# Fitting a helical minibinder to dual specificity protein phosphatase 23

The surface this binder covers runs from the target's C-terminal tail, across a hydrophobic patch, to the end of a neighboring helix. The target is dual specificity protein phosphatase 23 from Unionidae, and the binder is a 64-residue pair of helices.

Target sequence: MASSSSKMPKNFSWVIDERLCGMGFPGQCENIMYLLENNVKCLISLSPEREPPVQDFKDLDFIPVKVLDFTPPSQEQIDHCLEVISKANIEGKAVGVHCAHGQGRTGTVLACYLVKFLNYSAKDAIQKIRLLRPGSIETSEQEQAIRDFDKRIHSPTD

Starting binder: NKKKKKERRKIRKALQNLLAAANEAFFAARKLLKKSGASKKTIDALVKAFIQIEKAIEKLLKKQ

Backbone model:
Amino acid sequence: MASSSSKMPKNFSWVIDERLCGMGFPGQCENIMYLLENNVKCLISLSPEREPPVQDFKDLDFIPVKVLDFTPPSQEQIDHCLEVISKANIEGKAVGVHCAHGQGRTGTVLACYLVKFLNYSAKDAIQKIRLLRPGSIETSEQEQAIRDFDKRIHSPTD
Amino acid sequence: NKKKKKERRKIRKALQNLLAAANEAFFAARKLLKKSGASKKTIDALVKAFIQIEKAIEKLLKKQ
């Protein structure tokens, strides 16, 4: 601990430089140190199965959003995640999104961000996230959640 | 009626496009201003203006 240095989490990458990144489960304190050193001061955790070691890092806003593995986040959970990302980015903080491997659940949220805030179609967002983060968006239900999100935000509710 | 719903869908699409464009412009501008040494007061004014724009767009979207 006294001589440890920061360590990049497994499967870490920026989707939007300085604002939004994805990663696998950041299970080491050194992973959290890496996030803070890179101004990732908000972490959305999509995995209910275990909590990363965040308790000693008061400068990190930790946002649990529990999504079962291999399932999509609900539309309400997607809205919540995107609101968290937008607010943190406006405050000058980068946001990380993680699940177990940083692929399925993480990729779904990241794609929805591109749809809402970068004017991507669901198809183009899925393609973009998979290009940036190979293996992302693991199930047809996760793909469908992104398509449903795209349709929903562009359609009248009543 | 279906004609009114189709028009509302077009309006929502335009508002979502506006939100995306405003978001991209805001973050690009803030980055450039910070790089150029703009004061905290100047950056805060930009942030405040963007928040007002975002809120206005979201309010309009709720009416559609």
């Amino acid at each position: 601990m006294a001589s440890s240095s920061s360590k990049m989490p497994k499967n870490f990458s920026w989707v939007i430089d300085e604002r939004l990144c994805g990663m696998g489960f950041p299970g080491q304190c050194e992973n959290i140190m890496y996030l803070l050193e890179n101004n990732v001061k908000c972490l959305i955790s999509l995995s209910p199965e275990r909590e990363p070691p965040v308790q000693d890092f008061k400068d990190l806003d930790f946002i649990p959003v529990k999504v079962l593995d291999f399932t999509p986040p609900s539309q309400e959970q997607i809205d919540h995640c995107l609101e968290v990302i937008s607010k943190a980015n406006i405050e000058g903080k980068a946001v990380g999104v993680h699940c177990a491997h940083g692929q399925g659940r993480t990729g779904t949220v990241l794609a929805c961000y591109l749809v809402k805030f970068l004017n991507y179609s669901a198809k183009d967002a899925i393609q973009k996230i998979r290009l940036l983060r190979p293996g992302s968006i693991e199930t047809s239900e996760q793909e469908q959640a992104i398509r449903d999100f795209d349709k929903r935000i562009h359609s009248p509710t009543d | 009626n279906k004609k009114k719903k189709k028009e509302r869908r077009k309006i929502r699409k335009a508002l979502q496009n506006l939100l995306a464009a405003a978001n991209e412009a805001f973050f690009a501008a803030r980055k450039l201003l910070k790089k150029s040494g703009a004061s905290k007061k100047t950056i805060d004014a930009l942030v405040k203006a963007f928040i007002q724009i975002e809120k206005a767009i979201e309010k309009l979207l709720k009416k559609q």

All structures and changes in binding here are predictions, not measurements. Each variant is compared with the baseline, the best design so far, and every mutation is in the binder.

## 1. R9W, F27W and F50Q

In the binder, Arg9 grazes the target's tail, Phe27 rests against target Arg19 and Asn89, and Phe50 meets target Ile90. Predicted affinity is much lower, so the baseline stays. The variant has no reliable placement, and the three effects cannot be separated.

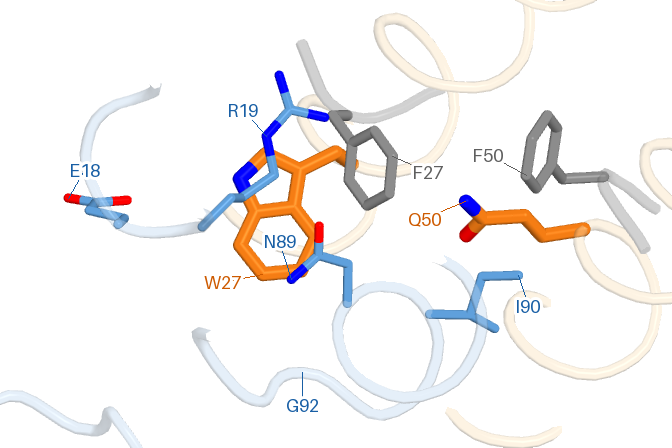
F27W and F50Q near target Arg19, Asn89 and Ile90, with old side chains gray, new ones orange and target residues blue. These views use one predicted model apiece and draw its polar contacts as dashes; the description keeps to bonds found in a majority of the models.

## 2. R9Y and E54V

Binder Arg9 only brushes target His154, Ser155 and Pro156, while binder Glu54 hydrogen-bonds to target Ser86. The pair is predicted to boost binding and becomes the baseline. Tyr9 lies against His154, and Val54 makes no lasting contact. The aromatic ring may suit the histidine, though neither mutation is tested alone.

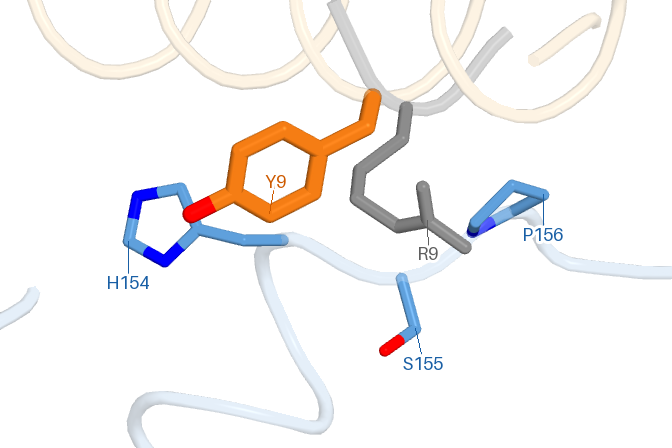
R9Y beside target His154, Ser155 and Pro156.

## 3. F27W and R30M

Binder Phe27 sits against target Arg19 and Asn89, and binder Arg30 hydrogen-bonds to the backbone of target Asn89 and Ile90. Predicted affinity falls sharply, and both mutations are dropped. The binder's position becomes uncertain. Methionine cannot replace arginine's hydrogen bonds, and tryptophan may fit poorly.

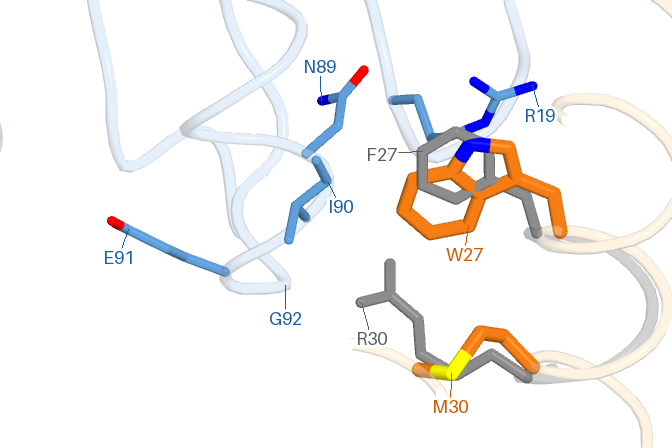
F27W and R30M near target Arg19, Asn89 and Ile90.

## 4. N17K and F27D

Binder Asn17 hydrogen-bonds to target Asn119, and binder Phe27 covers target Arg19 and Asn89. This variant is predicted to diminish binding greatly and is set aside. No dependable complex emerges. Aspartate could in principle pair with arginine, but it gives up the ring's broad surface.

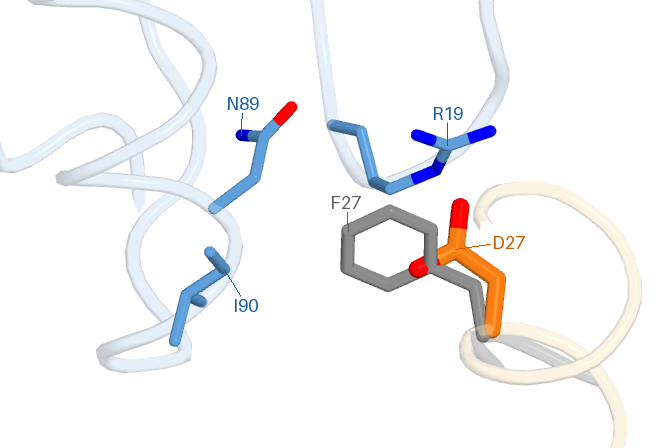
F27D near target Arg19, Asn89 and Ile90, with the variant laid onto the earlier pose.

## 5. K13M and A20G

Binder Lys13 touches target His154, while binder Ala20 nestles against target Phe117 and Leu118. Predicted affinity is lower, leaving the baseline unchanged. Met13 still reaches His154, but Gly20 only skims Phe117. Glycine is the likelier culprit, since it removes a methyl group and tends to destabilize helices.

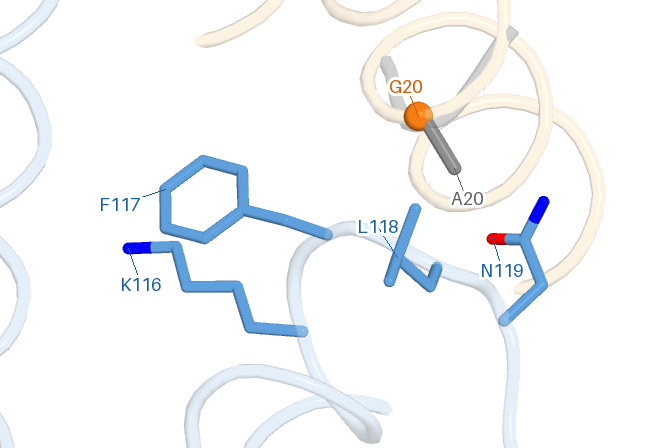
A20G beside target Phe117 and Leu118.

## 6. R30Y and I51W

Binder Arg30 bonds to the backbone of target Asn89 and Ile90, and binder Ile51 leans on Ile90. With predicted affinity far lower, neither mutation is kept. The model cannot place this binder with confidence. Lost hydrogen bonds or crowding around Ile90 could be responsible.

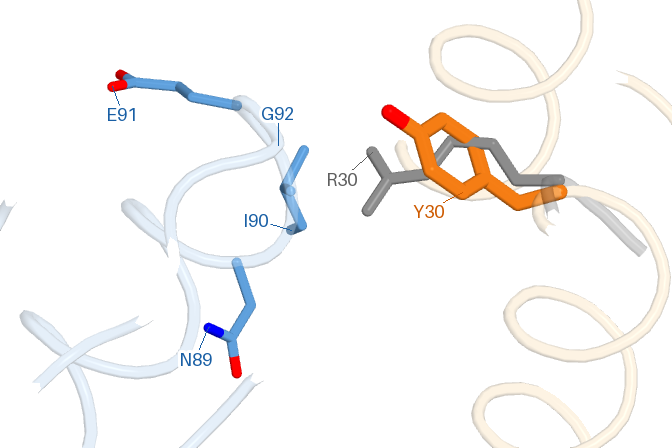
R30Y near target Asn89 and Ile90, with the variant laid onto the earlier pose.

## 7. L19R

Binder Leu19 rests against target Phe117. Arginine here is predicted to diminish binding and is not adopted. It hydrogen-bonds to the backbone of target Lys116 but brings two positive charges close together. Binder Gln16 gains a bond to target His154, while binder Lys13 loses that histidine and Ala20 and Asn23 lose Phe117. In this setting, the lost packing may outweigh the new bonds.

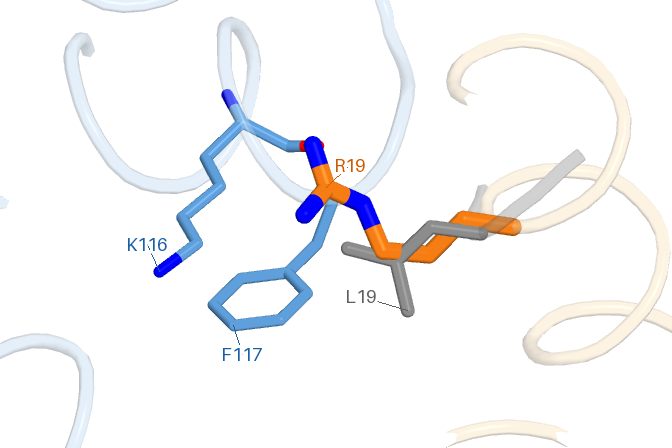
L19R beside target Lys116 and Phe117.

## 8. R12K, N17K and I51L

Binder Arg12 hydrogen-bonds to the backbone of target Ile153 and Ser155. Binder Asn17 bonds to target Asn119, and binder Ile51 touches target Ile90. Predicted affinity is essentially unchanged, so the baseline holds. Lys12 keeps the Ser155 bond, Lys17 lies against Asn119, and Leu51 stays on Ile90, joined by binder Phe27. Gains and losses may be cancelling.

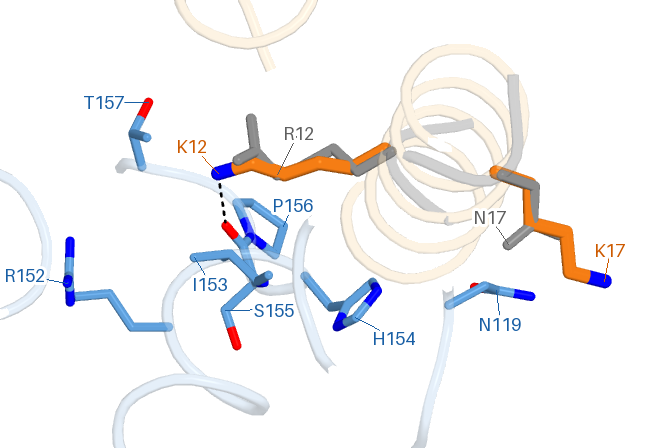
R12K and N17K near target Asn119, Ile153, His154 and Ser155.

## 9. R12K

Binder Arg12 lies along target His154 and Ser155, bonding to the backbone of Ile153 and Ser155. Lysine on its own is predicted to diminish binding sharply and is not retained. One backbone bond shifts from target Ile153 to Arg152, and binder Lys13 leaves His154. These modest changes do not explain so large a drop.

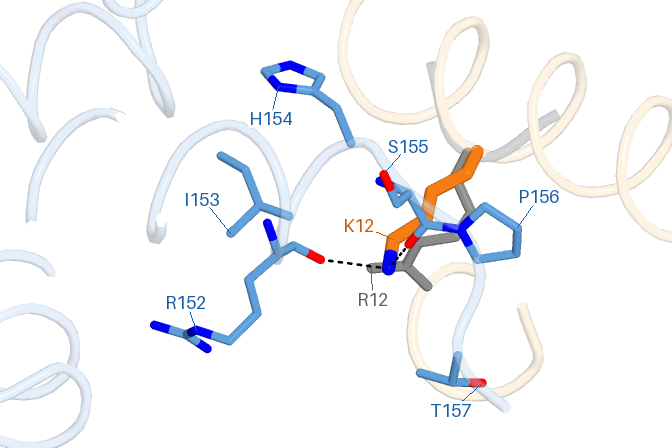
R12K beside target Arg152, Ile153, His154 and Ser155.

## 10. Y9N, R12Y and N17S

In the binder, Tyr9 meets target His154, Arg12 bonds to the tail's backbone, and Asn17 bonds to target Asn119. Predicted affinity is much lower, and the set is discarded. Asn9 touches target Pro156, Ser17 keeps the Asn119 bond, and Tyr12 bonds to Ile153 but not Ser155. Binder Lys5 gains a salt bridge with target Asp158, yet binder Arg8, Lys13 and Leu19 all lose packing, suggesting a less well seated helix.

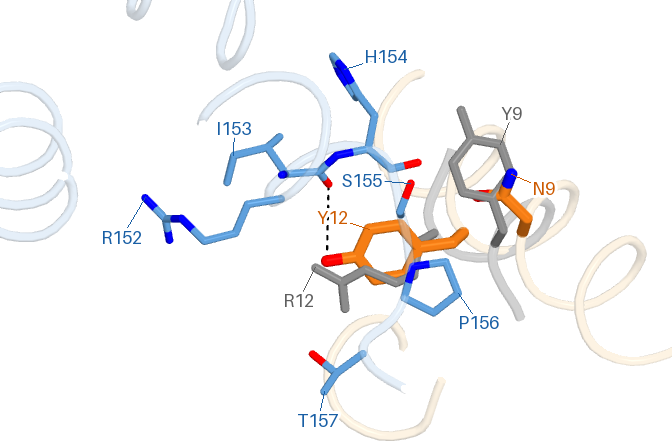
R12Y and Y9N beside target Ile153, His154, Ser155 and Pro156.

## 11. K4T, N17K and R30Q

Binder Lys4 has no lasting target contact, binder Asn17 bonds to target Asn119, and binder Arg30 bonds to the backbone of target Asn89 and Ile90. The trio lowers predicted affinity and goes no further. Thr4 stays clear, Lys17 touches Asn119, and binder Phe27 picks up Ile90. The shorter Gln30 merely grazes Ile90, making the lost backbone bonds a plausible cause.

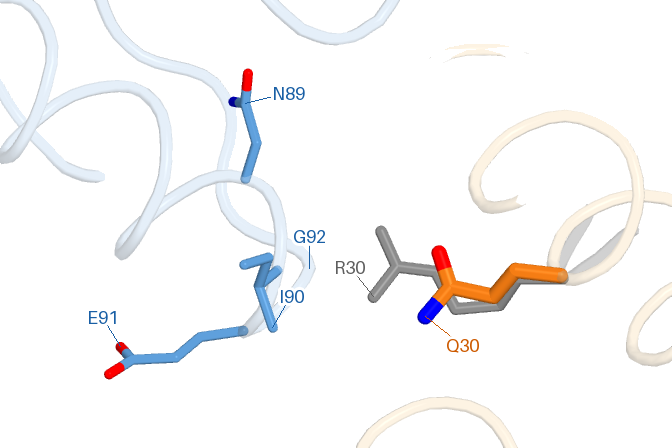
R30Q beside target Asn89 and Ile90.

## 12. L19E

Binder Leu19 offers a hydrophobic surface to target Phe117. Glutamate is predicted to diminish binding greatly, so leucine stays. Glu19 finds no stable partner despite the nearby target Lys116, and binder Arg8, Tyr9 and Arg12 lose packing along the tail. A short, charged side chain probably serves the aromatic patch poorly.

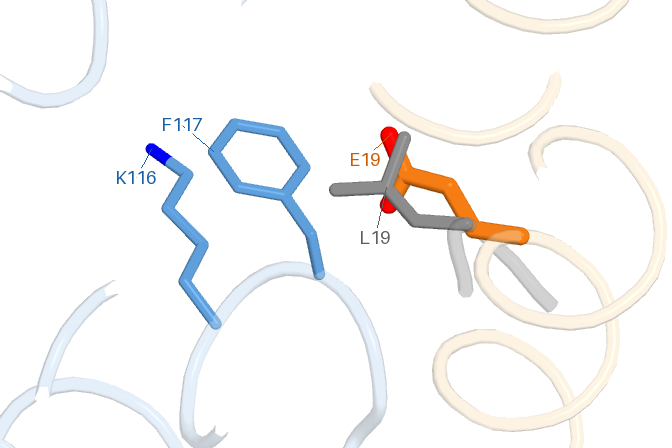
L19E near target Lys116 and Phe117.

## 13. L61I

Binder Leu61, in the second helix, makes only glancing contact with target Thr157. Predicted affinity is lower, and the baseline stands. Ile61 has no persistent target contact. The interface explains little here, though isoleucine's branching may suit the helix less well.

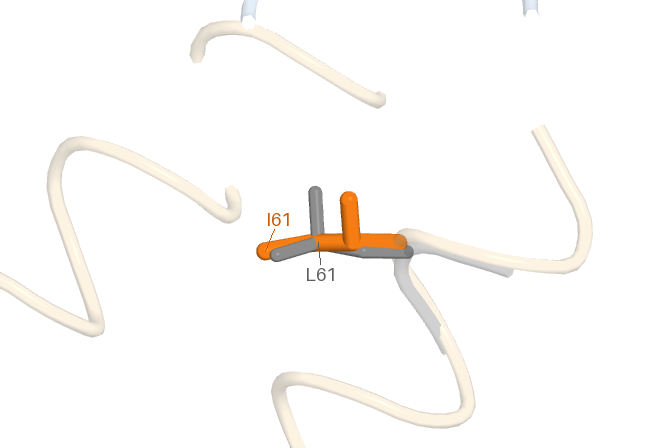
L61I, with no target residue close enough to draw.

## 14. N17K

Binder Asn17 hydrogen-bonds to target Asn119. By itself, lysine is predicted to boost binding, and it joins the baseline. Lys17 lies against Asn119 without the hydrogen bond. Its longer chain and greater helix preference may help, which suggests that its partner mutations held back variants 4, 8 and 11.

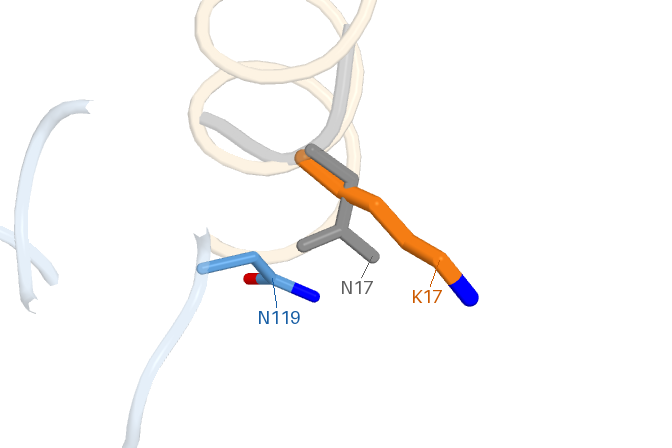
N17K beside target Asn119.

## 15. R12K, Q16N and L19R

Binder Arg12 bonds to the backbone of target Ile153 and Ser155. Binder Gln16 now also bonds to Ile153 and touches His154, while binder Leu19 only skims target Lys116 and Phe117. Predicted affinity is higher, and all three enter the baseline.

Lys12 bonds to the backbone of Arg152 and Ser155, and Asn16 keeps the Ile153 bond. Binder Arg19 bonds to the Lys116 backbone and, despite the like charge, lies against both Lys116 and Phe117. Binder Arg8 adds a bond to the backbone of target Thr157, while binder Tyr9 and Lys13 leave His154 and Lys17 leaves Asn119. R12K and L19R each lowered predicted affinity alone on the previous baseline, so their effects appear to depend on their neighbors.

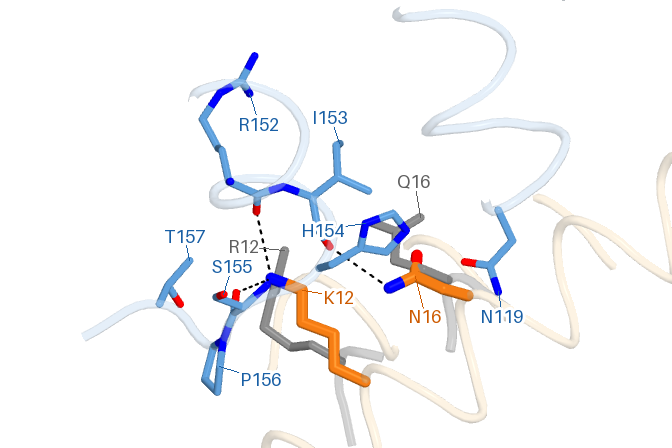
R12K and Q16N beside target Arg152, Ile153, His154 and Ser155.

## 16. K12R, A20I and F27A

In the binder, Lys12 bonds to the tail's backbone, Ala20 touches target Leu118, and Phe27 meets target Arg19 and Asn89. Predicted affinity drops steeply, and none is kept. No trustworthy arrangement results. Isoleucine may crowd alanine's spot, while alanine cannot fill the space left by the ring.

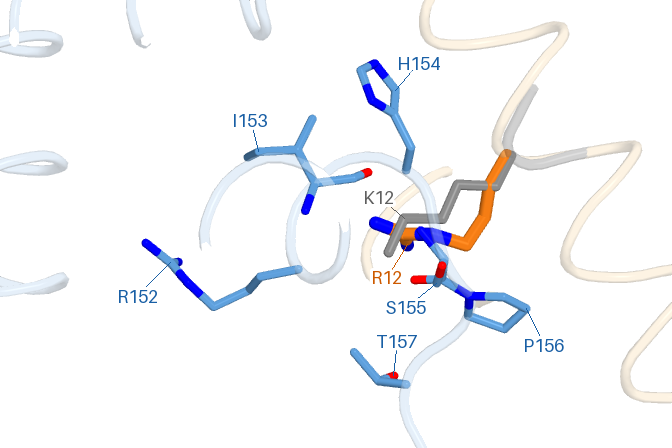
K12R near target Arg152, His154 and Ser155, with the variant laid onto the earlier pose.

## 17. R8K, N16V and R30Y

Binder Arg8, Asn16 and Arg30 all hydrogen-bond to target backbone, at Thr157, at Ile153, and at Asn89 and Ile90 respectively. Replacing them is predicted to diminish binding greatly, so the baseline remains. The binding geometry is unresolved, perhaps because several anchors change at once.

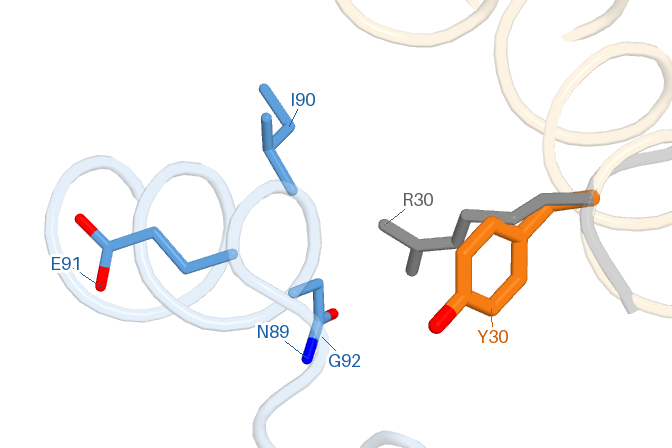
R30Y near target Asn89 and Ile90, with the variant laid onto the earlier pose.

## 18. N23Y

Binder Asn23 only just reaches target Phe117. Predicted affinity stays about level, and the mutation is not carried forward. Tyr23 settles against Phe117, and binder Phe26 reaches target Ile90. The contacts do not explain why this added packing brings no predicted gain.

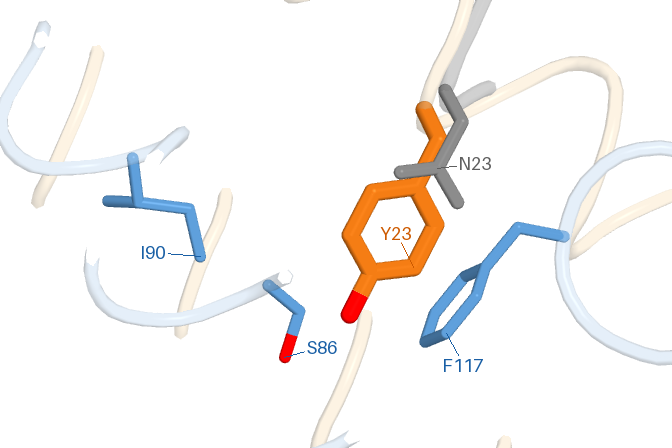
N23Y near target Ser86, Ile90 and Phe117.

## 19. R8S, R30Q and F50Y

Binder Arg8 contacts target Pro156 and Thr157, binder Arg30 bonds to the backbone of target Asn89 and Ile90, and binder Phe50 touches Ile90. Predicted affinity is far lower, and the variant is dropped. Ser8 and Tyr50 make no lasting contact, while Gln30 bonds to target Arg19. Binder Lys31 swaps its salt bridge from target Glu18 to Asp17, and binder Asn16 loses its Ile153 bond. The binder seems to shift, with new bonds failing to compensate.

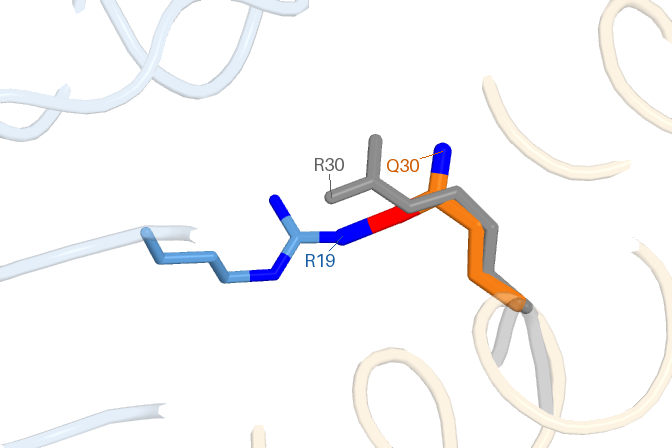
R30Q near target Arg19, with the old binder laid onto the new pose.

## The final design

Variant 15 is the best overall, carrying R9Y, R12K, Q16N, N17K, L19R and E54V. Its predicted affinity is much higher than the starting design's, and its interface is modelled with confidence.

Final binder: NKKKKKERYKIKKALNKLRAAANEAFFAARKLLKKSGASKKTIDALVKAFIQIVKAIEKLLKKQ

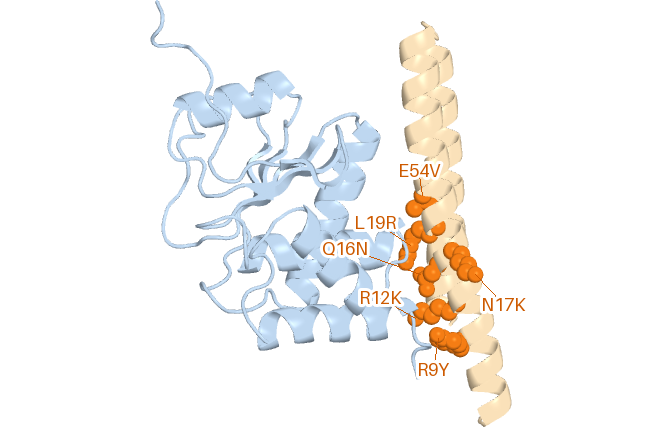
The final complex, with the target pale blue, the binder pale orange and side chains that differ from the start as orange spheres.

## What this target wants

Along the target's tail, the predictions favor hydrogen-bond donors that reach its backbone: binder Arg8, Lys12 and Asn16, with Lys5 and Tyr9 against target Pro156. In the middle, they favor a small alanine at binder position 20, lysine at 17, and a long side chain at 19 that can reach target Phe117. Lys12 and Arg19 are favored only in combination with Asn16, on a baseline carrying Lys17.

Around target Asn89 and Ile90, they favor binder Phe27, the backbone bonds of Arg30, and hydrophobic side chains at 50 and 51, with Lys31 pairing with target Glu18. Every variant replacing Phe27 or Arg30 has lower predicted affinity, although each includes other mutations. The predictions also argue against glutamate at binder position 19, isoleucine at 61 and, less directly, glycine or extra bulk at 20.